The binder covers a stretch of strands on its target, a GntR family transcriptional regulator from Kribbella (possibly just one domain of it), along with a neighbouring loop and the edge of a helix. Hydrophobic, polar and charged side chains lie side by side on this surface.

The target sequence is: MVRRRVMLIDDQAVELTDSYYPSKIASGTGLATAKKIRGGAVTLLAELGYEAGSVQEEISARPPTTDESAALDLADGEWVLILSRLIRTTAGEPLEMSIMTMTANGRRLRYQVSS

The starting binder, a 121-residue nanobody, is: QVQLVESGGGLVQAGGSLRLSCAASGYTDSINSYGWFRQAPGKEREGVAAMFTRFGLTLYADSVKGRFTISRDKGKNTVYLQMDSLKPEDTATYYCAASPGGLDPNGLGQWGQGTQVTVSS

The two are predicted to dock like this:
């Protein structure tokens, strides 16, 4: 199952997000029937007993497709940042695969790493 | 920006196998997911298998899990659907899809023209 979202800042689209959920999880939760989930899908799944165990992320950049340029209202020559995120349960099963396509201009991705 | 051409459909007896191919061309570096969808007459189009170019993740519909395998030849920009233990209910037009994001019948992405698979008893 795919949930697609457009993130806005000041009424401007800044992110297109597609999130995939395994069909077993999607049919056994509210994900398949809800158009909008308060608190985010991962929070809902945790409340239902699907605990996140690991997260893999990859960040890349590329020129946009025509559809991405239109959806994000990009200027000529603007690139997009792509954040791919795979979340697995504590048992190692895929929980959520997200692909976030973001405007690059003015964007910061900030990490704080704790030991 | 991406063009997709499916091939490999045909008529097969129940219990048989087919391998579908999907050749991608154009801006293939933009592709983050590939998938196969199918549509039987009078039915809505349904997802069959998806492959993401990251993390080695594949996903399958429950109805085909264990029987169908999606795979990719990166060197040829070709995605395959190996269909084993075919059943009459697998009869449908099969479509390849590719997207820079997620695969959605109504979302961003490109579709092939479809290839017919018919499974007879």
């Amino acid at each position: 199952m795919v949930r697609r979202r457009v993130m806005l800042i000041d009424d401007q689209a800044v992110e297109l997000t597609d999130s995939y959920y395994p069909s077993k999880i999607a049919s056994g939760t509210g994900l398949a029937t809800a158009k909008k989930i308060r608190g985010g899908a991962v929070t809902l799944l945790a409340e239902l007993g699907y605990e996140a165990g690991s997260v893999q992320e990859e960040i890349s950049a590329r020129p946009p497709t025509t559809d991405e340029s239109a959806a994000l209202d990009l200027a000529d020559g603007e690139w997009v940042l792509i954040l791919s995120r795979l979340i697995r349960t504590t048992a190692g099963e895929p929980l959520e695969m997200s692909i976030m396509t973001m405007t690059a201009n003015g964007r910061r991705l900030r990490y704080q790493v704790s030991s | 920006q991406v063009q997709l051409v499916e091939s490999g459909g045909g008529l097969v007896q129940a219990g048989g196998s087919l391998r579908l191919s999907c050749a991608a061309s154009g801006y293939t570096d933009s592709i983050n997911s590939y998938g196969w969808f199918r549509q039987a007459p009078g039915k809505e189009r349904e997802g069959v298998a998806a492959m993401f170019t990251r993390f080695g993740l594949t996903l399958y519909a429950d109805s085909v899990k264990g029987r169908f395998t999606i795979s990719r030849d990166k060197g040829k920009n070709t995605v395959y659907l190996q269909m084993d233990s075919l059943k009459p209910e697998d009869t449908a037009t099969y479509y390849c899809a590719a997207s820079p994001g997620g695969l959605d019948p109504n979302g961003l992405g490109q579709w092939g023209q479809g290839t017919q698979v018919t499974v007879s008893s």

Residues are numbered sequentially along each chain, not by an antibody scheme. All structures here are computed, and every change in binding is a prediction model's judgement of the interface, not a measurement. Each candidate makes its swaps in the reference, the leading nanobody at that point, and is compared with it.

Q: Binder G102, in CDR3, hydrogen-bonds through its backbone to target R4 and D18. What does G102R do?

A: Computed binding goes down sharply, and the model finds no dependable placement for the nanobody. A long, positive side chain may be hard to accommodate so near target R4.

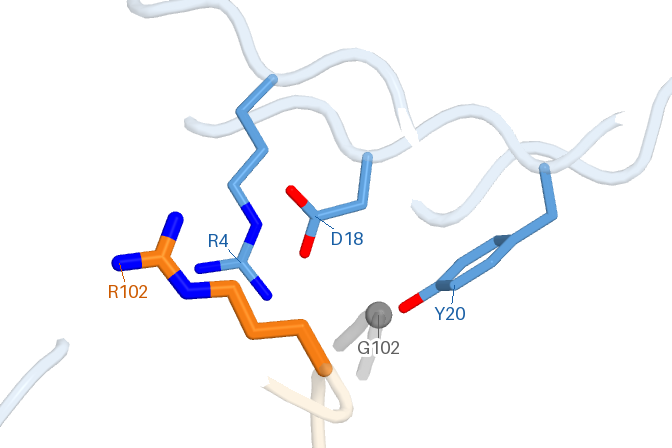
G102R with target R4, D18 and Y20; in the close-ups, the old side chain is gray, the new one orange and the target's residues blue. Dashes in these pictures mark polar contacts in a single prediction; the text goes by what most predictions agree on, which may be fewer bonds.

Q: Starting again from that glycine and its backbone bonds, what does G102I do?

A: This candidate is predicted to bind far better and becomes the reference. I102 keeps the backbone bonds and settles against target V2, D18, S19, Y20, M97 and I99. Binder F52 loses contact with target Y20 and I99, and binder P100 loosens from target E68, but filling a largely hydrophobic space that glycine left empty probably outweighs those losses.

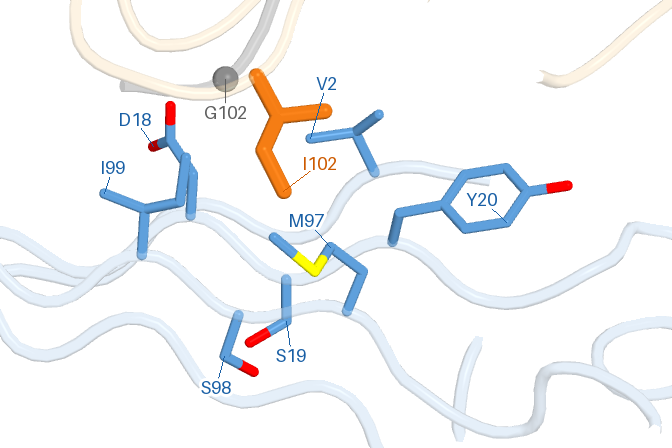
G102I among target V2, D18, S19, Y20, M97, S98 and I99.

Q: Binder S30, in CDR1, rests against target R62, while binder P100, in CDR3, grazes target R62, T65, E68 and I99. How do S30Q and P100I fare together?

A: The pair is expected to be a much weaker binder, with no trustworthy pose. Glutamine might crowd the site, or CDR3 might need proline's rigidity; the two effects cannot be separated.

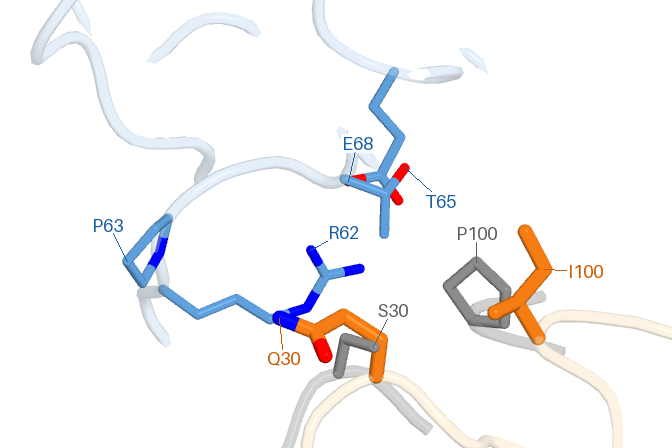
S30Q and P100I with target R62, P63, T65 and E68.

Q: Binder G101, in CDR3, only brushes target D18 and I99. What comes of G101H?

A: Computed binding stays about level, and the swap is not kept. H101 lies against target D18 and E68 and hydrogen-bonds to E68. The cost of taking these polar groups out of water may cancel what the new contacts offer.

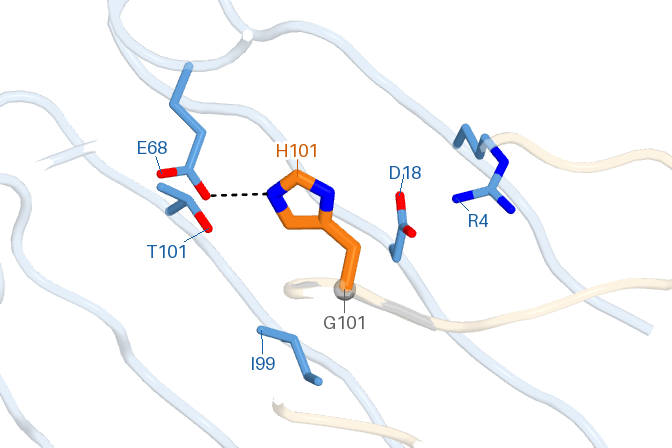
G101H with target R4, D18, E68, I99 and T101.

Q: Binder G109, later in CDR3, makes no lasting contact with the target. What about G109A?

A: Predicted binding is essentially unchanged, and so is the reference. Alanine also stays clear of the target, so its methyl group probably has little to affect.

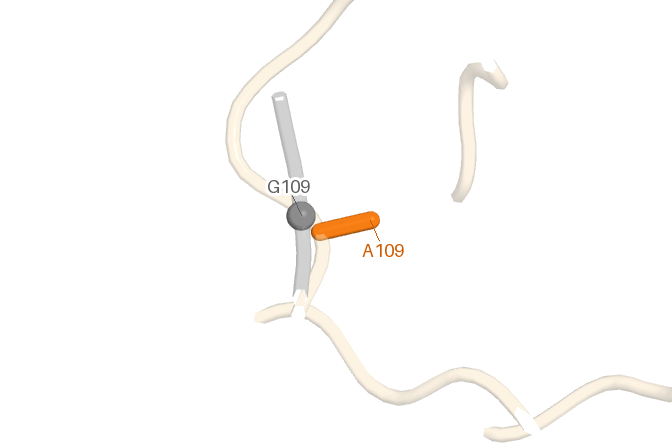
G109A, with no target residue near enough to be drawn.

Q: Binder D29, in CDR1, skims target R62, and binder I102 sits among target V2, Y20, M97 and their neighbours. What follows from D29F with I102F?

A: Computed binding drops steeply, and the complex has no convincing arrangement. A ring may be awkward at 102, or losing an acid near target R62 may hurt. Either swap could be responsible.

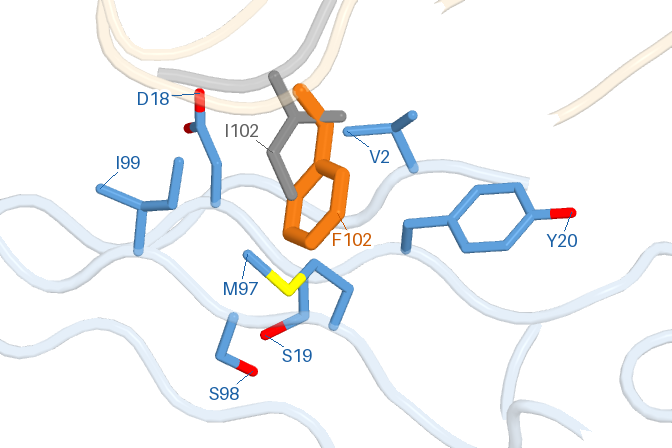
I102F, laid onto the earlier design's pose, with target V2, D18, S19, Y20, M97, S98 and I99.

Q: Binder P100 has only glancing contact with target R62, T65, E68 and I99. What does P100L do alone?

A: The candidate is predicted to bind far worse and cannot be positioned reliably. Such light contacts hardly explain the loss. Proline restricts the backbone, so it may hold CDR3 in a shape that presents I102 to the target.

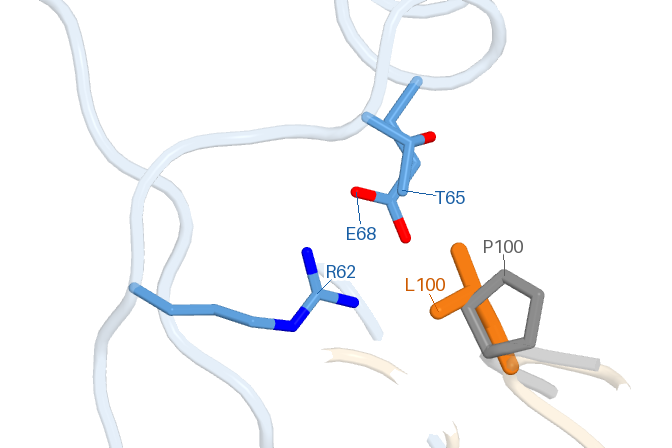
P100L, laid onto the earlier design's pose, with target R62, T65 and E68.

Q: Binder F55, in CDR2, lies across target Q56, E57, E58, S84, R85, L86 and M97. How does F55P fare?

A: A much weaker binder is expected, and no clear pose emerges. Proline probably cannot cover the strands as the flat phenyl ring does, and it may also distort CDR2.

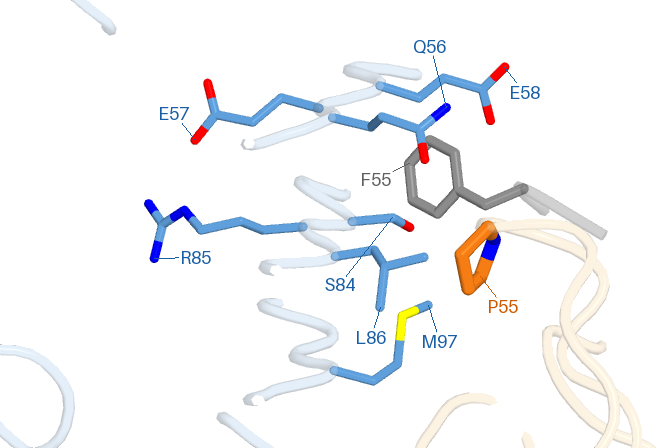
F55P, laid onto the earlier design's pose, with target Q56, E57, E58, S84, R85, L86 and M97.

Q: With binder F55 spanning that patch and binder P100 grazing the area around target T65, what do F55I and P100H do?

A: Computed binding goes down heavily, leaving the placement uncertain. Isoleucine is hydrophobic but lacks a flat face, and histidine lacks proline's constraint. Both positions have already proved sensitive alone, so neither swap can be singled out.

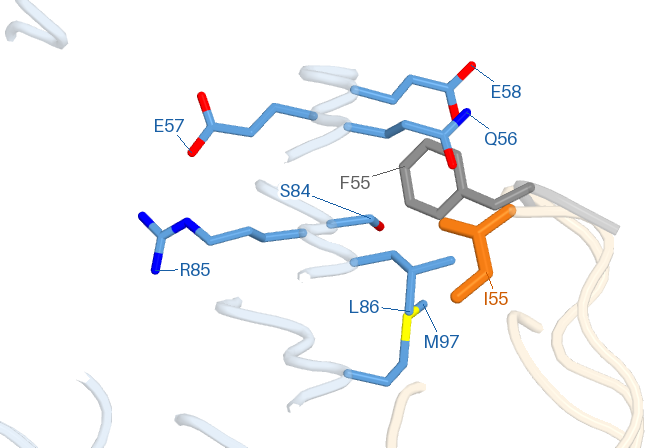
F55I, laid onto the earlier design's pose, with target Q56, E57, E58, S84, R85, L86 and M97.

Q: Binder I102 combines contacts around target Y20 and M97 with backbone bonds to target R4 and D18. What happens with I102H?

A: It is predicted to bind worse. H102 occupies much the same site and hydrogen-bonds to the backbone of target M97, while binder F52 regains target I99. However, the backbone bonds to R4 and D18 disappear, as does the snug contact with M97. A polar ring seems to suit this space less well than an aliphatic chain.

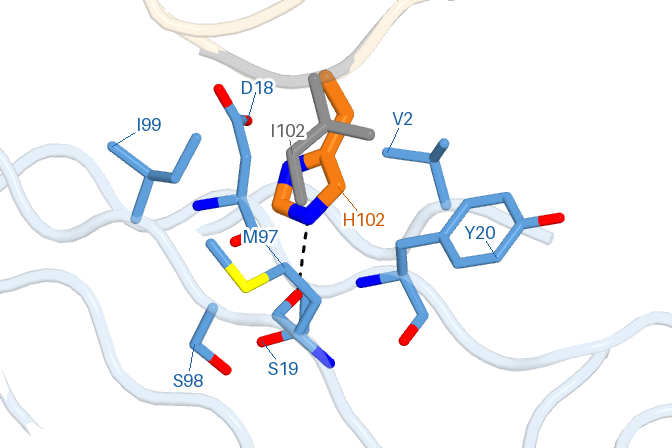
I102H with target V2, D18, S19, Y20, M97, S98 and I99.

Q: Binder L57, in CDR2, leans on target L86, P94 and M97, and binder L103, in CDR3, just reaches target V2 and R4. How do L57N and L103E fare?

A: Predicted binding falls a long way, with no credible pose. Asparagine is plausibly a poor match for the hydrophobic neighbours of position 57, though the new charge at 103 could also be responsible.

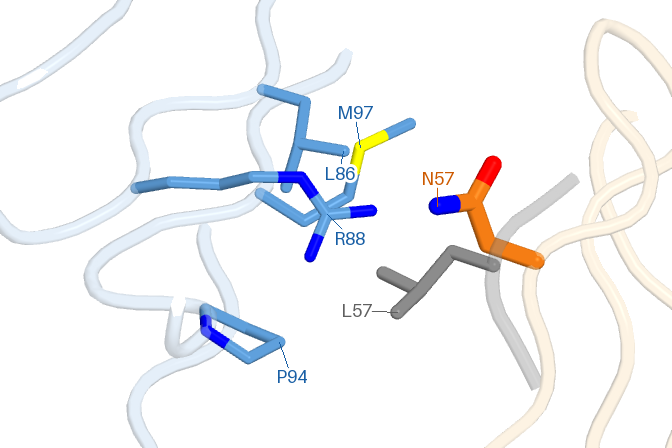
L57N, laid onto the earlier design's pose, with target L86, R88, P94 and M97.

Q: Binder S30 touches target R62, and binder I102 fills the space by target Y20 and M97. What is the result of S30G with I102F?

A: This combination is expected to be a far weaker binder. G30 scarcely reaches R62. F102 meets the same target residues as isoleucine but loses the backbone bonds to R4 and D18, and binder L57 slips off target M97. As with histidine, a ring may displace the loop, although I102F is never tested alone.

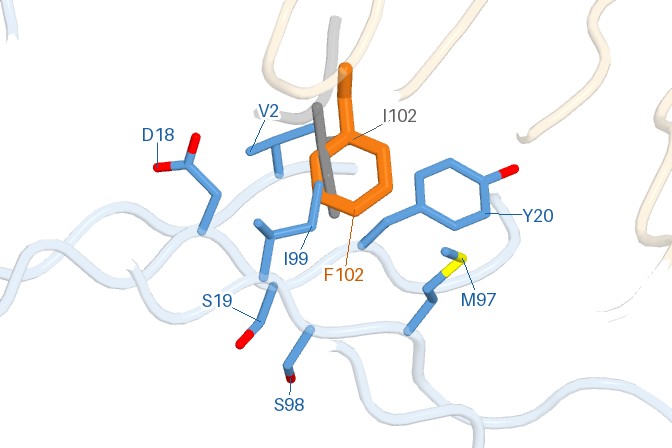
I102F with target V2, D18, S19, Y20, M97, S98 and I99.

Q: The ring of binder F55 covers target Q56 to E58, S84 to L86, and M97. What does adding a hydroxyl, through F55Y, do?

A: Computed binding goes down by a wide margin. Y55 hydrogen-bonds to the backbones of target E58 and S84 and to the S84 side chain. Yet it no longer lies closely against target E57, E58 and R85, and binder L57 loses target M97. Making room for the hydroxyl may shift the ring, at a cost the new bonds do not repay.

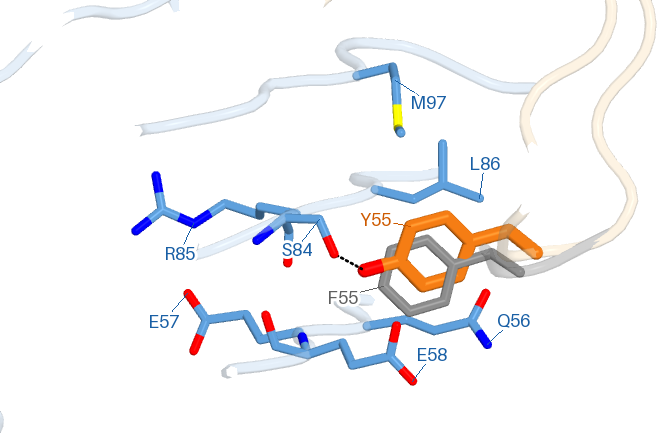
F55Y with target Q56, E57, E58, S84, R85, L86 and M97.

Q: Binder Y27, in CDR1, hydrogen-bonds to the backbone of target P63 and rests on target T65, while binder S30 meets target R62. What do Y27H and S30L do?

A: The model predicts far worse binding. L30 still contacts R62, but H27 has no stable hold on the target. Histidine may be too short to reach the loop, though leucine could contribute to the loss too.

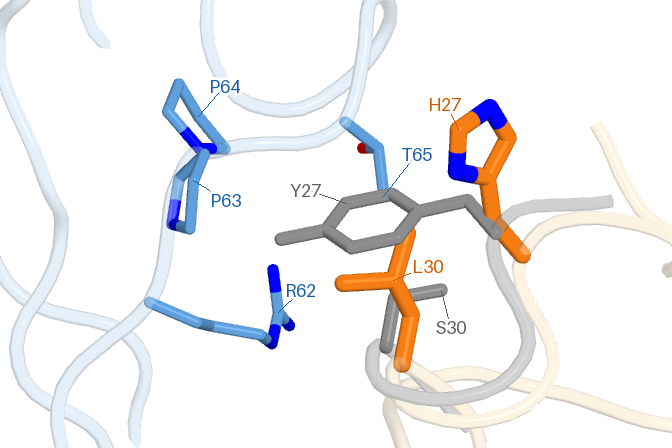
Y27H and S30L with target R62, P63, P64 and T65.

Q: Binder I102 nestles among target V2, D18, S19, Y20, M97 and I99. How does its isomer fare in I102L?

A: The two are expected to bind about equally, and isoleucine stays. L102 reproduces those contacts and the backbone bonds to target R4 and D18. The site appears to want an aliphatic group of this size, wherever it branches.

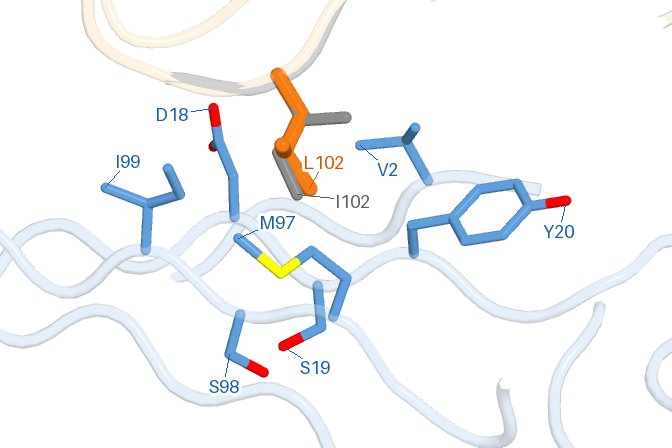
I102L with target V2, D18, S19, Y20, M97, S98 and I99.

Q: Binder F55 touches both hydrophobic and charged target residues, including L86, M97, E58 and R85. What comes of F55E?

A: Computed binding plunges, and the model settles on no firm pose. Glutamate gives up the ring and would bring negative charge near target E57 and E58, both likely penalties.

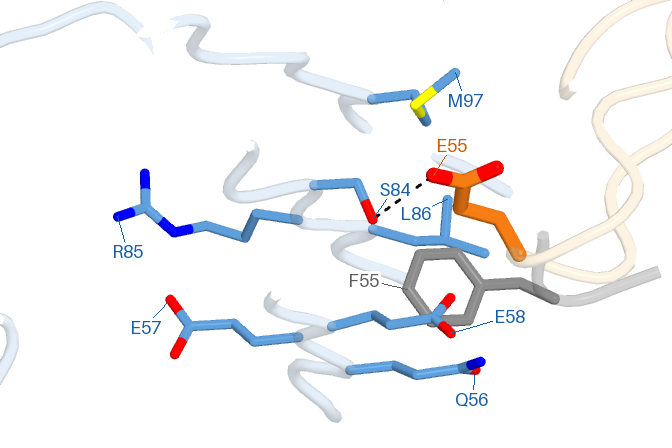
F55E, laid onto the earlier design's pose, with target Q56, E57, E58, S84, R85, L86 and M97.

Q: Binder N32, in CDR1, touches target I99, and binder R54, in CDR2, forms a salt bridge with target E58. How do N32R and R54T fare together?

A: The candidate is predicted to bind better and becomes the reference, carrying both swaps alongside I102. R32 keeps the I99 contact and hydrogen-bonds to target S60, despite nearing the like charge of target R62. T54 gives up the salt bridge and only skims target E58, S84 and M97. The longer reach at 32 may help, or the smaller residue at 54 may ease crowding; neither is tested alone.

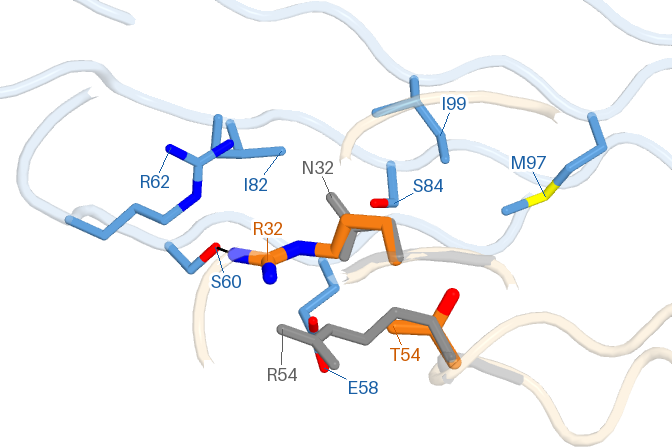
N32R and R54T with target E58, S60, R62, I82, S84, M97 and I99.

Q: Binder Y27 lies against target P63 and T65 and bonds to the P63 backbone, while binder R32 contacts target S60 and I99. What do Y27N and R32Y do?

A: A much weaker binder is expected. N27 merely brushes T65, and Y32 lies against target S84 and I99 without bonding to S60. Each swap removes a hydrogen bond, so either could account for the decline.

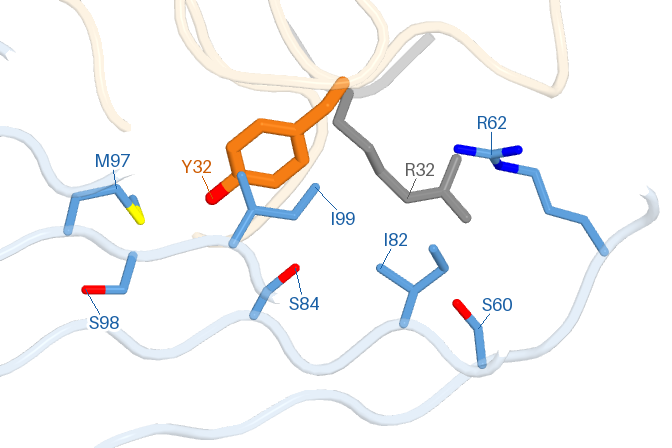
R32Y with target S60, R62, I82, S84, M97, S98 and I99.

The best design overall carries G102I, N32R and R54T. It is predicted to bind far better than the starting nanobody, with moderate confidence in the modelled interface.

Its sequence is: QVQLVESGGGLVQAGGSLRLSCAASGYTDSIRSYGWFRQAPGKEREGVAAMFTTFGLTLYADSVKGRFTISRDKGKNTVYLQMDSLKPEDTATYYCAASPGILDPNGLGQWGQGTQVTVSS

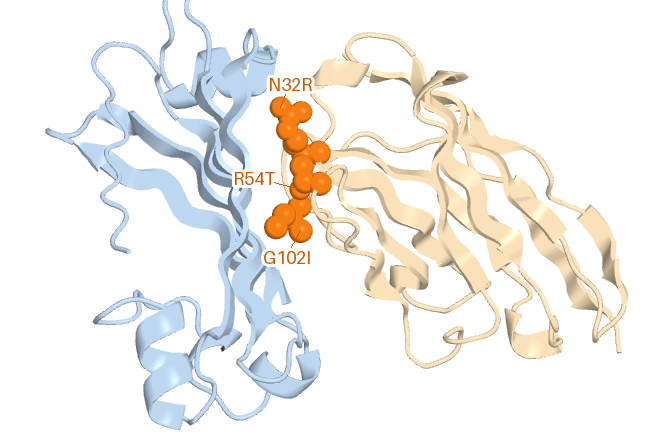
The whole final complex, with the target pale blue, the binder pale orange and the side chains that differ from the start as orange spheres.

For this target, the predictions favor hydrophobic groups that fit closely on either side of target M97. Binder position 102 wants isoleucine or leucine, filling the space by target V2, Y20 and I99 while preserving the backbone bonds to target R4 and D18. Binder position 55 wants phenylalanine across the strands, where even tyrosine is predicted to do far worse. Proline is favored at binder position 100, probably for loop shape.

With less certainty, because they change only in pairs, the predictions favor binder Y27 against the target P63 loop, S30 by target R62, L57 by target P94, and R32 together with T54. Binder F52, L59 and D104, the last forming a salt bridge with target R4, complete the modelled interface but are untested. The predictions argue against arginine or rings at 102, against replacing F55 or P100, and against trading a close fit for extra hydrogen bonds.